Interviewer: The target is a PadR N-terminal domain-containing transcription regulator from the TACK group: MREKLREVQIKLMRGLLDLVILQFLNVKPMHGYSIITSIRKNFGVYFGPSTIYPLLGVLEEKGYIKSKWDLNNDRPKKVYSLTPEGSNLLNGTEESLNHICRRLTSIGLNRIPINTYNCTPNQPEKVT

The starting design is an 87-residue minibinder: MSEELKEKRMEALSLIYAFEDEGKDPILENLMERAGLKKEYRAIAAYIKEEVEDIKLLDELFQRLMEIADRLEELYEEEQRKRRERQ

The predicted pose of the binder on its target:
């Protein structure tokens, strides 16, 4: 049970990474590795730079985030920040997620038995 | 140095320096050593910190750094799972 829930959590987080990145940058500008460590800290899931950095690149290419170099101390760090378009996307995406969650709950409450094998060990049930 | 090469090198350095700041964590340092990744990481980081001229090689080494970082995140998660199971 715990291993299966962990697997589902990882799948959910992978689908939400754009939203999570935008929300972190809504709070403050961040460099790329700080986003990785913040995901680990806040959600207990691990996504490395091979996953996160291409997503940052796509978000920047589409104009939802922008970057600049922090060259202080001869240690370059690329710092990302949210754009107005990125803020609009964040707000719209949050509403879409809320709607999906409400819809899933509604579908679950209307569950109707269909033609399925009986799951009880020794007593098949008739299904129409 | 071409503008493309300069940009790619700065991206690789950014990962290296961010990783070194994180690497002060004793758990991550131990994991890198146990996984046999320490020598390879140090060799790659030293080469990129020097004046690199070959953009194809730089791309390959940057990809390898990202793979090392990914592997360490996986090992870190495994270590934390083992600690929760023991407690």
């Amino acid at each position: 049970m715990r291993e299966k829930l962990r697997e589902v959590q990882i799948k959910l987080m992978r689908g939400l990474l754009d939203l999570v990145i935008l929300q972190f940058l809504n709070v403050k500008p961040m460099h790329g590795y700080s986003i990785i460590t913040s995901i680990r800290k806040n959600f207990g899931v691990y996504f490395g730079p091979s996953t996160i950095y291409p997503l940052l690149g796509v978000l920047e290419e589409k104009g939802y985030i922008k970057s600049k170099w922090d060259l202080n101390n001869d240690r370059p760090k690329k710092v990302y920040s949210l754009t107005p378009e990125g803020s609009n996307l964040l707000n719209g995406t949050e509403e879409s997620l809320n709607h999906i969650c409400r819809r899933l709950t509604s579908i679950g409450l209307n569950r109707i038995p269909i033609n399925t094998y009986n799951c009880t060990p020794n007593q098949p049930e008739k299904v129409t | 140095m071409s503008e493309e090469l300069k940009e790619k090198r700065m991206e690789a350095l950014s990962l290296i320096y961010a990783f070194e700041d994180e690497g002060k964590d004793p758990i991550l340092e131990n994991l890198m050593e146990r996984a046999g990744l320490k020598k390879e990481y140090r060799a790659i980081a030293a080469y990129i910190k020097e004046e690199v001229e070959d953009i194809k090689l730089l791309d390959e080494l940057f990809q390898r750094l990202m793979e090392i970082a990914d592997r360490l995140e996986e090992l870190y998660e495994e270590e934390q799972r083992k600690r929760r199971e023991r407690q």

Where do they meet?

Designer: The binder's first helix lies against the target's Trp69, Pro76 and Tyr33. Its fourth helix covers the target's Tyr46, Pro49 and Ser50, with arginines nearby. All the structures and binding effects here are computed, not measured.

Interviewer: How does the first mutant, S14A with E29D, fare?

Designer: It ranks better and becomes the best design so far. Ala14 gives up serine's hydrogen bond to the backbone of target Lys78 but still rests on target Trp69. A methyl group may suit that ring, though the change is not isolated. Binder position 29 makes no steady contact either way.

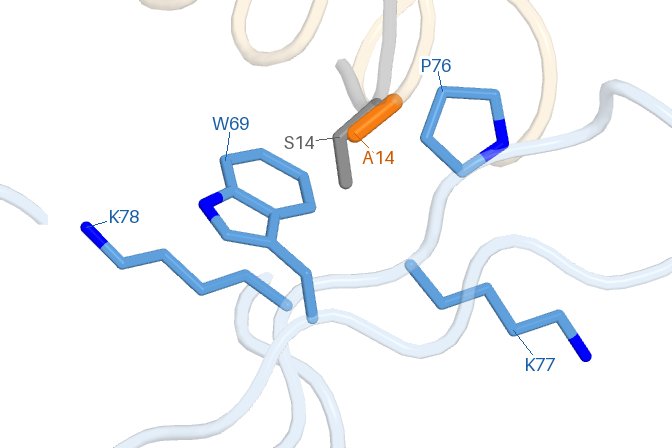
S14A near target Trp69 and Lys78, with the old side chain gray, the new one orange and target residues blue. Throughout, dashed lines are the polar contacts of just the one model drawn; the text follows the consensus of the predictions, so the two can differ.

Interviewer: What about adding A18D and A69Q?

Designer: That ranks far worse, with no reliable binding arrangement predicted. The two alanines sit against target Tyr33 and Pro49, respectively. Larger polar groups may fit poorly there, but either change could be responsible.

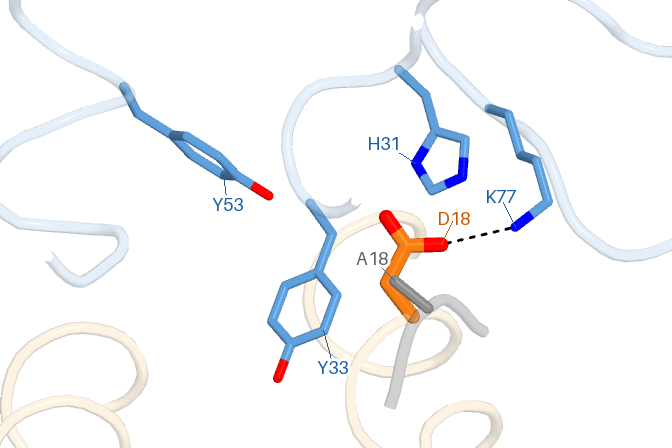
A18D beside target His31, Tyr33, Tyr53 and Lys77.

Interviewer: And M10Q, A14N and Y17Q?

Designer: They come out far behind in the prediction. The binder shifts. Gln10 and Asn14 still meet target Trp69, but Gln17 loses tyrosine's packing against target Arg75 and Pro76. Amides probably cover this surface less well than the original side chains.

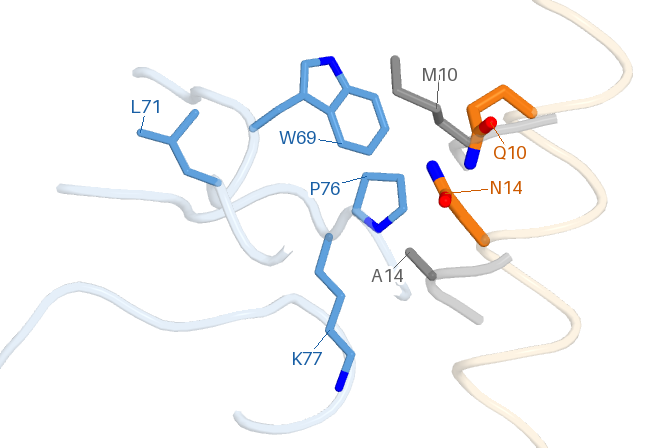
M10Q and A14N around target Trp69, Leu71 and Pro76.

Interviewer: What does F62Y do on the fourth helix?

Designer: It ranks far higher and is carried forward. Phe62 has no steady target contact, and Tyr62 only grazes target Tyr53, which hardly explains the gain. The effect may be indirect: binder Glu7 gains a salt bridge to target Lys78, and packing around target Tyr33 rearranges.

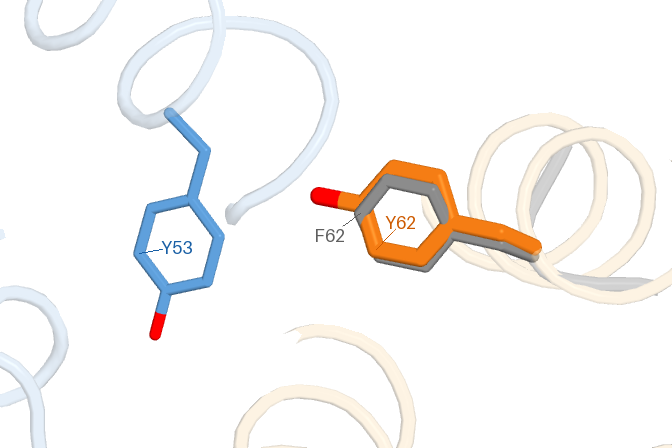
F62Y near target Tyr53, with the old binder laid onto the new pose.

Interviewer: Suppose we add A18D, M66Y and E73V.

Designer: The mutant ranks far lower. Binder Glu73 forms a salt bridge with target Arg14 and hydrogen bonds with target Thr51 and the Gly48 backbone; valine makes none of these. Asp18 pairs with target Lys77, and Tyr66 trades target Pro54 for Tyr53. Losing the glutamate's network is a plausible cause, though not an isolated one.

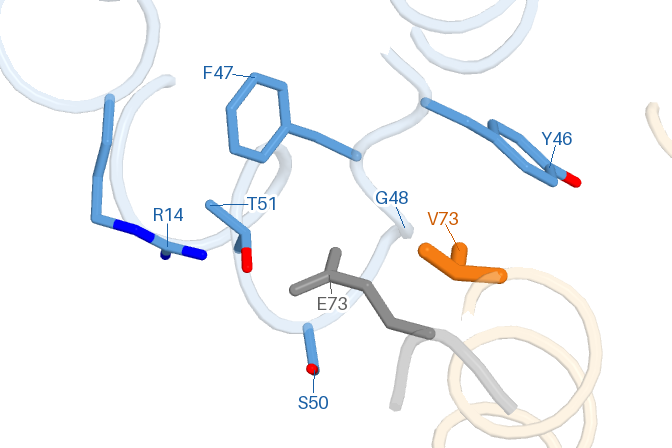
E73V among target Arg14, Tyr46, Gly48 and Thr51.

Interviewer: How about D21N with L28G?

Designer: This pair ranks far worse, and the binder moves. Asn21 lacks aspartate's salt bridge to target Arg75, while Gly28 loses leucine's contact with target Tyr46. Glycine could also loosen the binder's second helix.

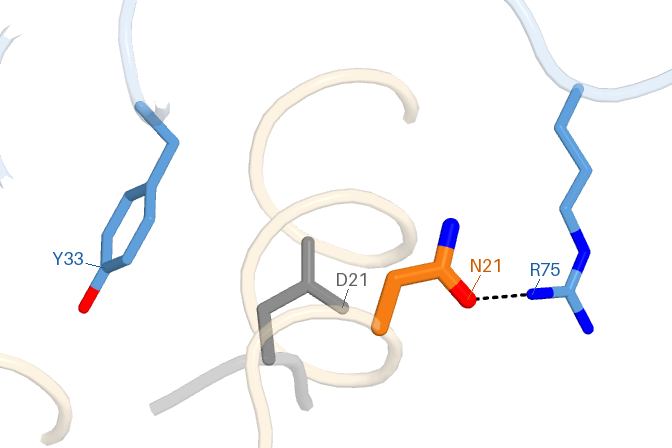
D21N beside target Tyr33 and Arg75.

Interviewer: What happens with M10F, L13Y and D70L?

Designer: They rank about level with the best design so far, so are not kept. Phe10 reaches beyond target Trp69 to Leu71 and Pro76, and Tyr13 sits more fully on that proline. Leu70 preserves the hydrogen bond to target Ser50, which uses the binder's backbone. The extra packing brings no net predicted benefit.

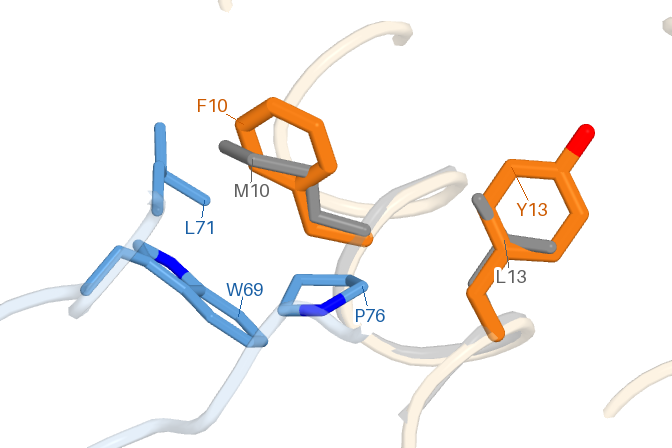
M10F and L13Y near target Trp69, Leu71 and Pro76.

Interviewer: And E22L, M32I and E73M?

Designer: That combination falls far behind in the prediction. Leu22 cannot make glutamate's hydrogen bond to target Tyr46. Met73 touches that tyrosine but loses the polar network around target Arg14. Binder position 32 has no steady contact before or after, so I suspect the lost glutamates.

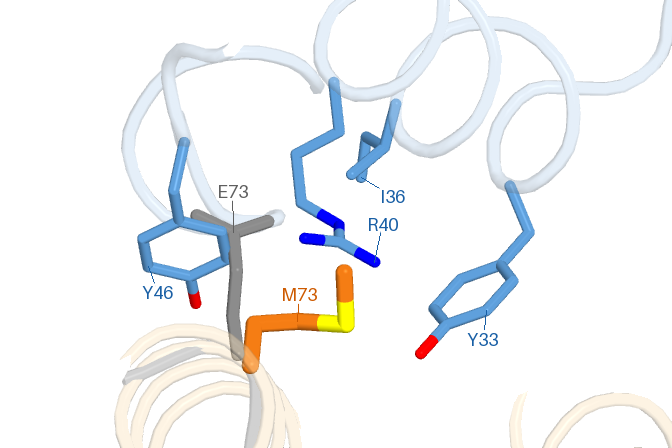
E73M near target Arg40 and Tyr46, with the old binder laid onto the new pose.

Interviewer: What does L28M do alone?

Designer: It ranks about the same and is set aside. Methionine keeps leucine's contact with target Tyr46 and also reaches target Arg40. Either hydrophobic side chain seems adequate here.

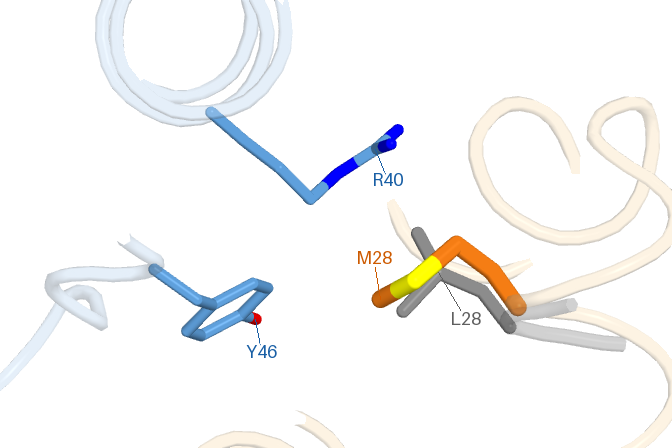
L28M beside target Arg40 and Tyr46, with the old binder laid onto the new pose.

Interviewer: What about E77M and R84Q, toward the binder's end?

Designer: The ranking barely moves, and neither stays. Met77 loses a salt bridge to target Arg6, and Gln84 loses one to target Glu3. Removing binder Arg84 also takes a positive charge away from target Arg6, which may offset the losses.

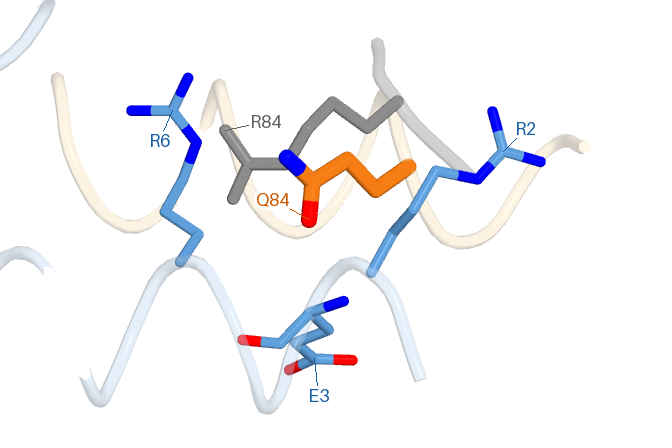
R84Q near target Arg2, Glu3 and Arg6.

Interviewer: How do E7L, Y17R and D25S compare?

Designer: They rank lower. Leu7 still touches target Trp69 but loses the hydrogen bond to it and the salt bridge to target Lys78. Arg17 leaves target Pro76 for Tyr33, bringing positive charge near target Arg75 and Lys77, where repulsion may hurt. Ser25, like the aspartate, only brushes target Arg40.

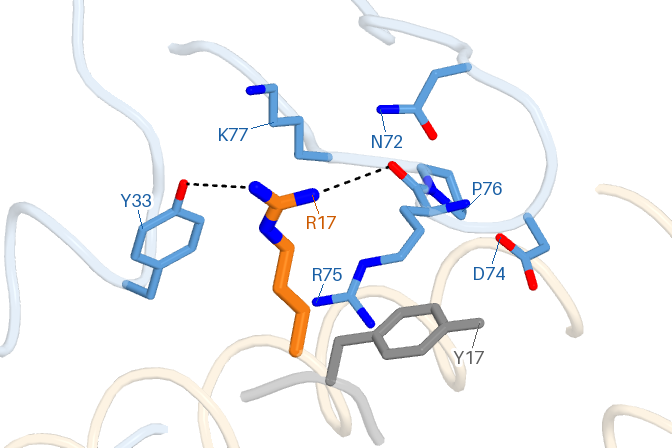
Y17R among target Tyr33, Arg75, Pro76 and Lys77.

Interviewer: And L15Y, E20K and E22S?

Designer: This mutant ranks far worse. Tyr15 adds target Tyr33 to leucine's contacts, but Lys20 loses a faint contact with target Arg75, and Ser22 no longer bonds to target Tyr46. Binder Glu73 also loses its salt bridge. Crowding or lost polar contacts could each contribute.

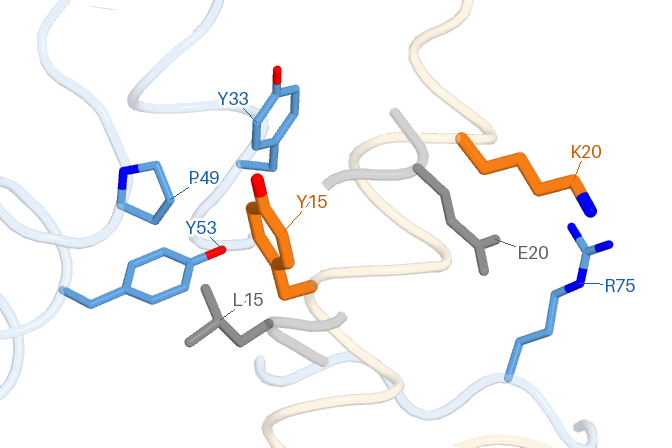
L15Y and E20K with target Tyr33, Pro49, Tyr53 and Arg75.

Interviewer: What comes of E7I with R84K?

Designer: It finishes about even in the prediction and is dropped. Ile7 scarcely reaches target Trp69 and cannot pair with target Lys78. Lys84 loses arginine's salt bridge to target Glu3. Both original interactions appear dispensable.

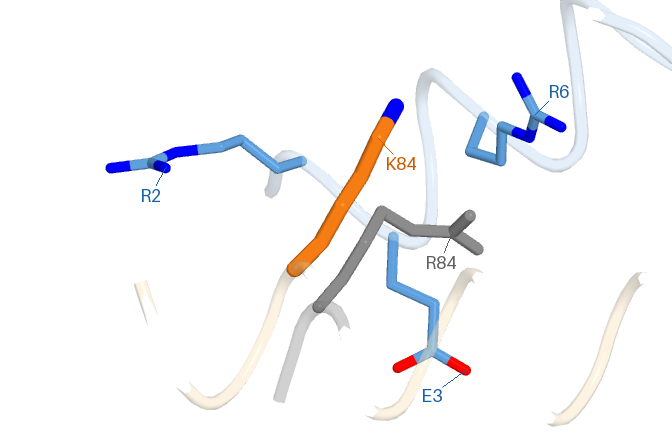
R84K near target Arg2, Glu3 and Arg6.

Interviewer: What about A18V, L28F and Q80M?

Designer: They come out ahead in the prediction, and all three join the best design so far. Val18 keeps alanine's contact with target Tyr33 and adds target Pro49, plausibly filling a small hydrophobic space. Phe28 takes over leucine's packing on target Tyr46, while binder position 80 stays clear of the target. Binder Asp70 and Glu73 gain hydrogen bonds to target Ser50. No single change can take the credit.

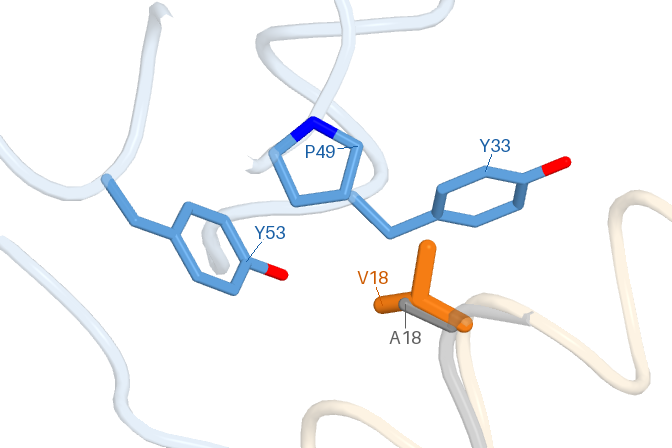
A18V beside target Tyr33, Pro49 and Tyr53.

Interviewer: From there, how do E7D, L13Y and A69G fare?

Designer: They rank worse. The shorter Asp7 still bonds to target Trp69 but misses Lys78. Tyr13 loses leucine's contact with target Pro76, and Gly69 loses alanine's with target Pro49. Since earlier mutants tolerate Tyr13 and the loss of Glu7, I suspect the glycine, which may also weaken its helix.

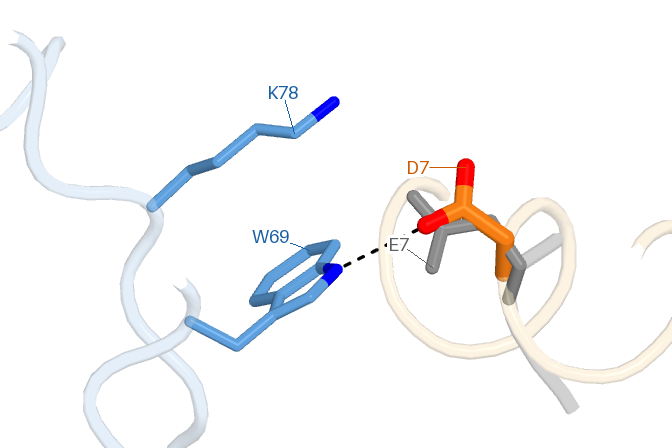
E7D near target Trp69 and Lys78.

Interviewer: And M66E with E73I?

Designer: The pair ranks far lower. Glu66 keeps contact with target Ser50 but gives up methionine's packing on target Pro49 and Pro54. Ile73 retains only target Tyr46. This seems to put charge on a hydrophobic patch while removing it from a polar one.

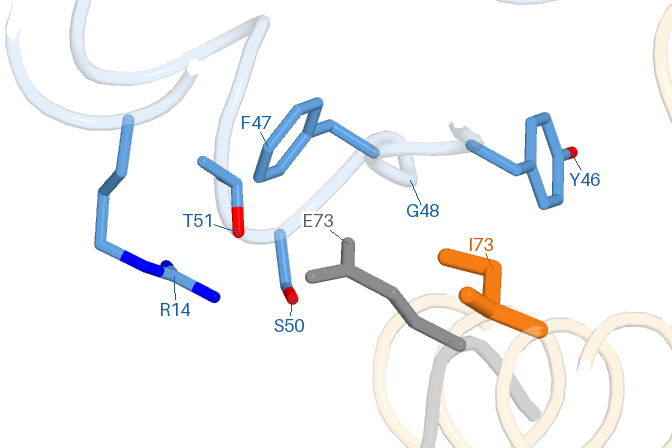
E73I among target Arg14, Tyr46, Ser50 and Thr51.

Interviewer: What does D25R do in the binder's loop?

Designer: It comes out far behind in the prediction. Asp25 only skims target Arg40, and Arg25 makes no steady contact, yet the binder shifts and its Glu20 loses a salt bridge to target Arg75. Direct contacts explain little; repulsion from target Arg40 or an altered loop are possibilities.

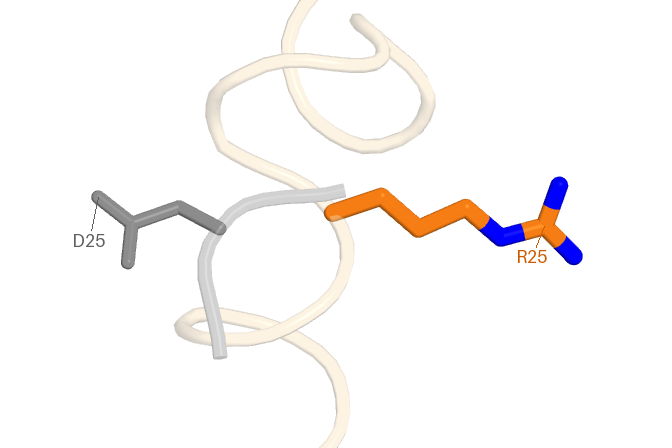
D25R, with the old binder laid onto the new pose and no target residue close enough to draw.

Interviewer: And D21K on the first helix?

Designer: It ranks much the same and is not adopted. Lysine loses the salt bridge to target Arg75 but still lies against target Tyr33. That bridge looks optional, which suggests Gly28 as the likelier problem in the D21N and L28G mutant.

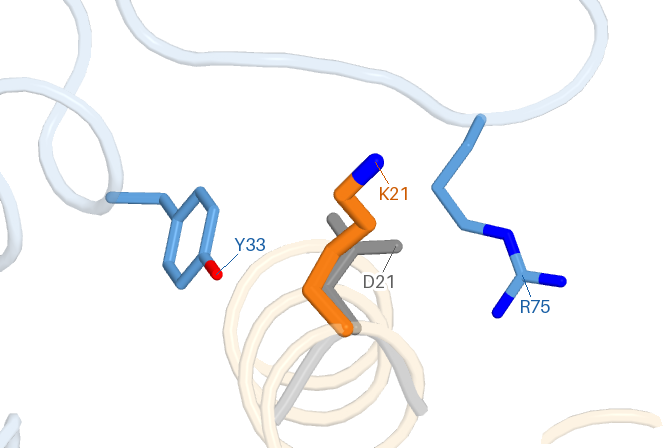
D21K beside target Tyr33 and Arg75.

Interviewer: What about L15F?

Designer: It ranks lower. Phenylalanine keeps leucine's contact with target Pro49 and adds Tyr53, but binder Met66 loses that proline, and binder Glu73 loses its bond to target Ser50. The ring may crowd its neighbors, as Tyr15 might too.

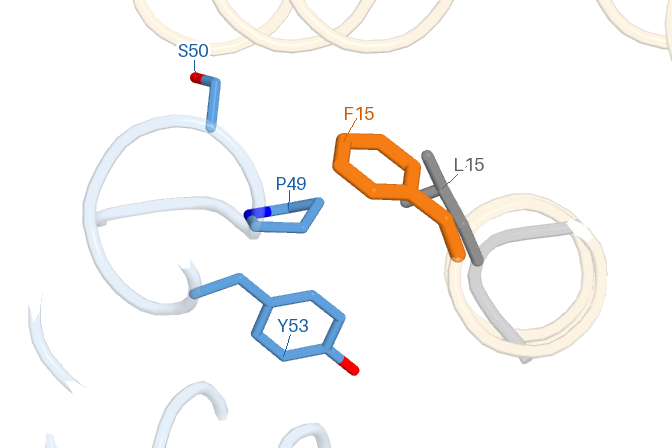
L15F near target Pro49, Ser50 and Tyr53.

Interviewer: Which design is best overall?

Designer: The one carrying S14A, A18V, L28F, E29D, F62Y and Q80M. It ranks far better than the start, with a confidently predicted interface.

Its sequence is: MSEELKEKRMEALALIYVFEDEGKDPIFDNLMERAGLKKEYRAIAAYIKEEVEDIKLLDELYQRLMEIADRLEELYEEEMRKRRERQ

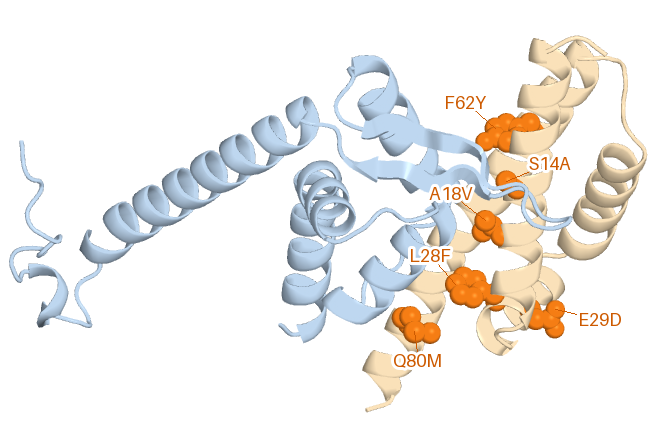
The final complex, with the target pale blue, the binder pale orange and side chains that differ from the start as orange spheres.

Interviewer: So what does this target want from a binder?

Designer: The predictions favor well-fitted nonpolar packing. The binder's Met10 and Ala14 cover target Trp69, and its Tyr17 covers target Arg75 and Pro76. Its Leu15, Val18, Met66 and Ala69 surround target Pro49, while a sizable hydrophobic residue at binder position 28 meets target Tyr46. Tyrosine is strongly favored over phenylalanine at binder position 62, for unclear reasons.

They also favor binder Glu22 bonding to target Tyr46, and binder Glu73 linking target Arg14, Gly48, Ser50 and Thr51. Every mutant replacing either ranks far worse, though always with other changes present. The salt bridges from binder positions 7, 21, 77 and 84 seem to matter less.

On the binder, the predictions argue against arginine at 25 and aromatic rings at 15. Less certainly, they discourage aspartate at 18, charge at 66, arginine at 17, and glycine at 28 or 69.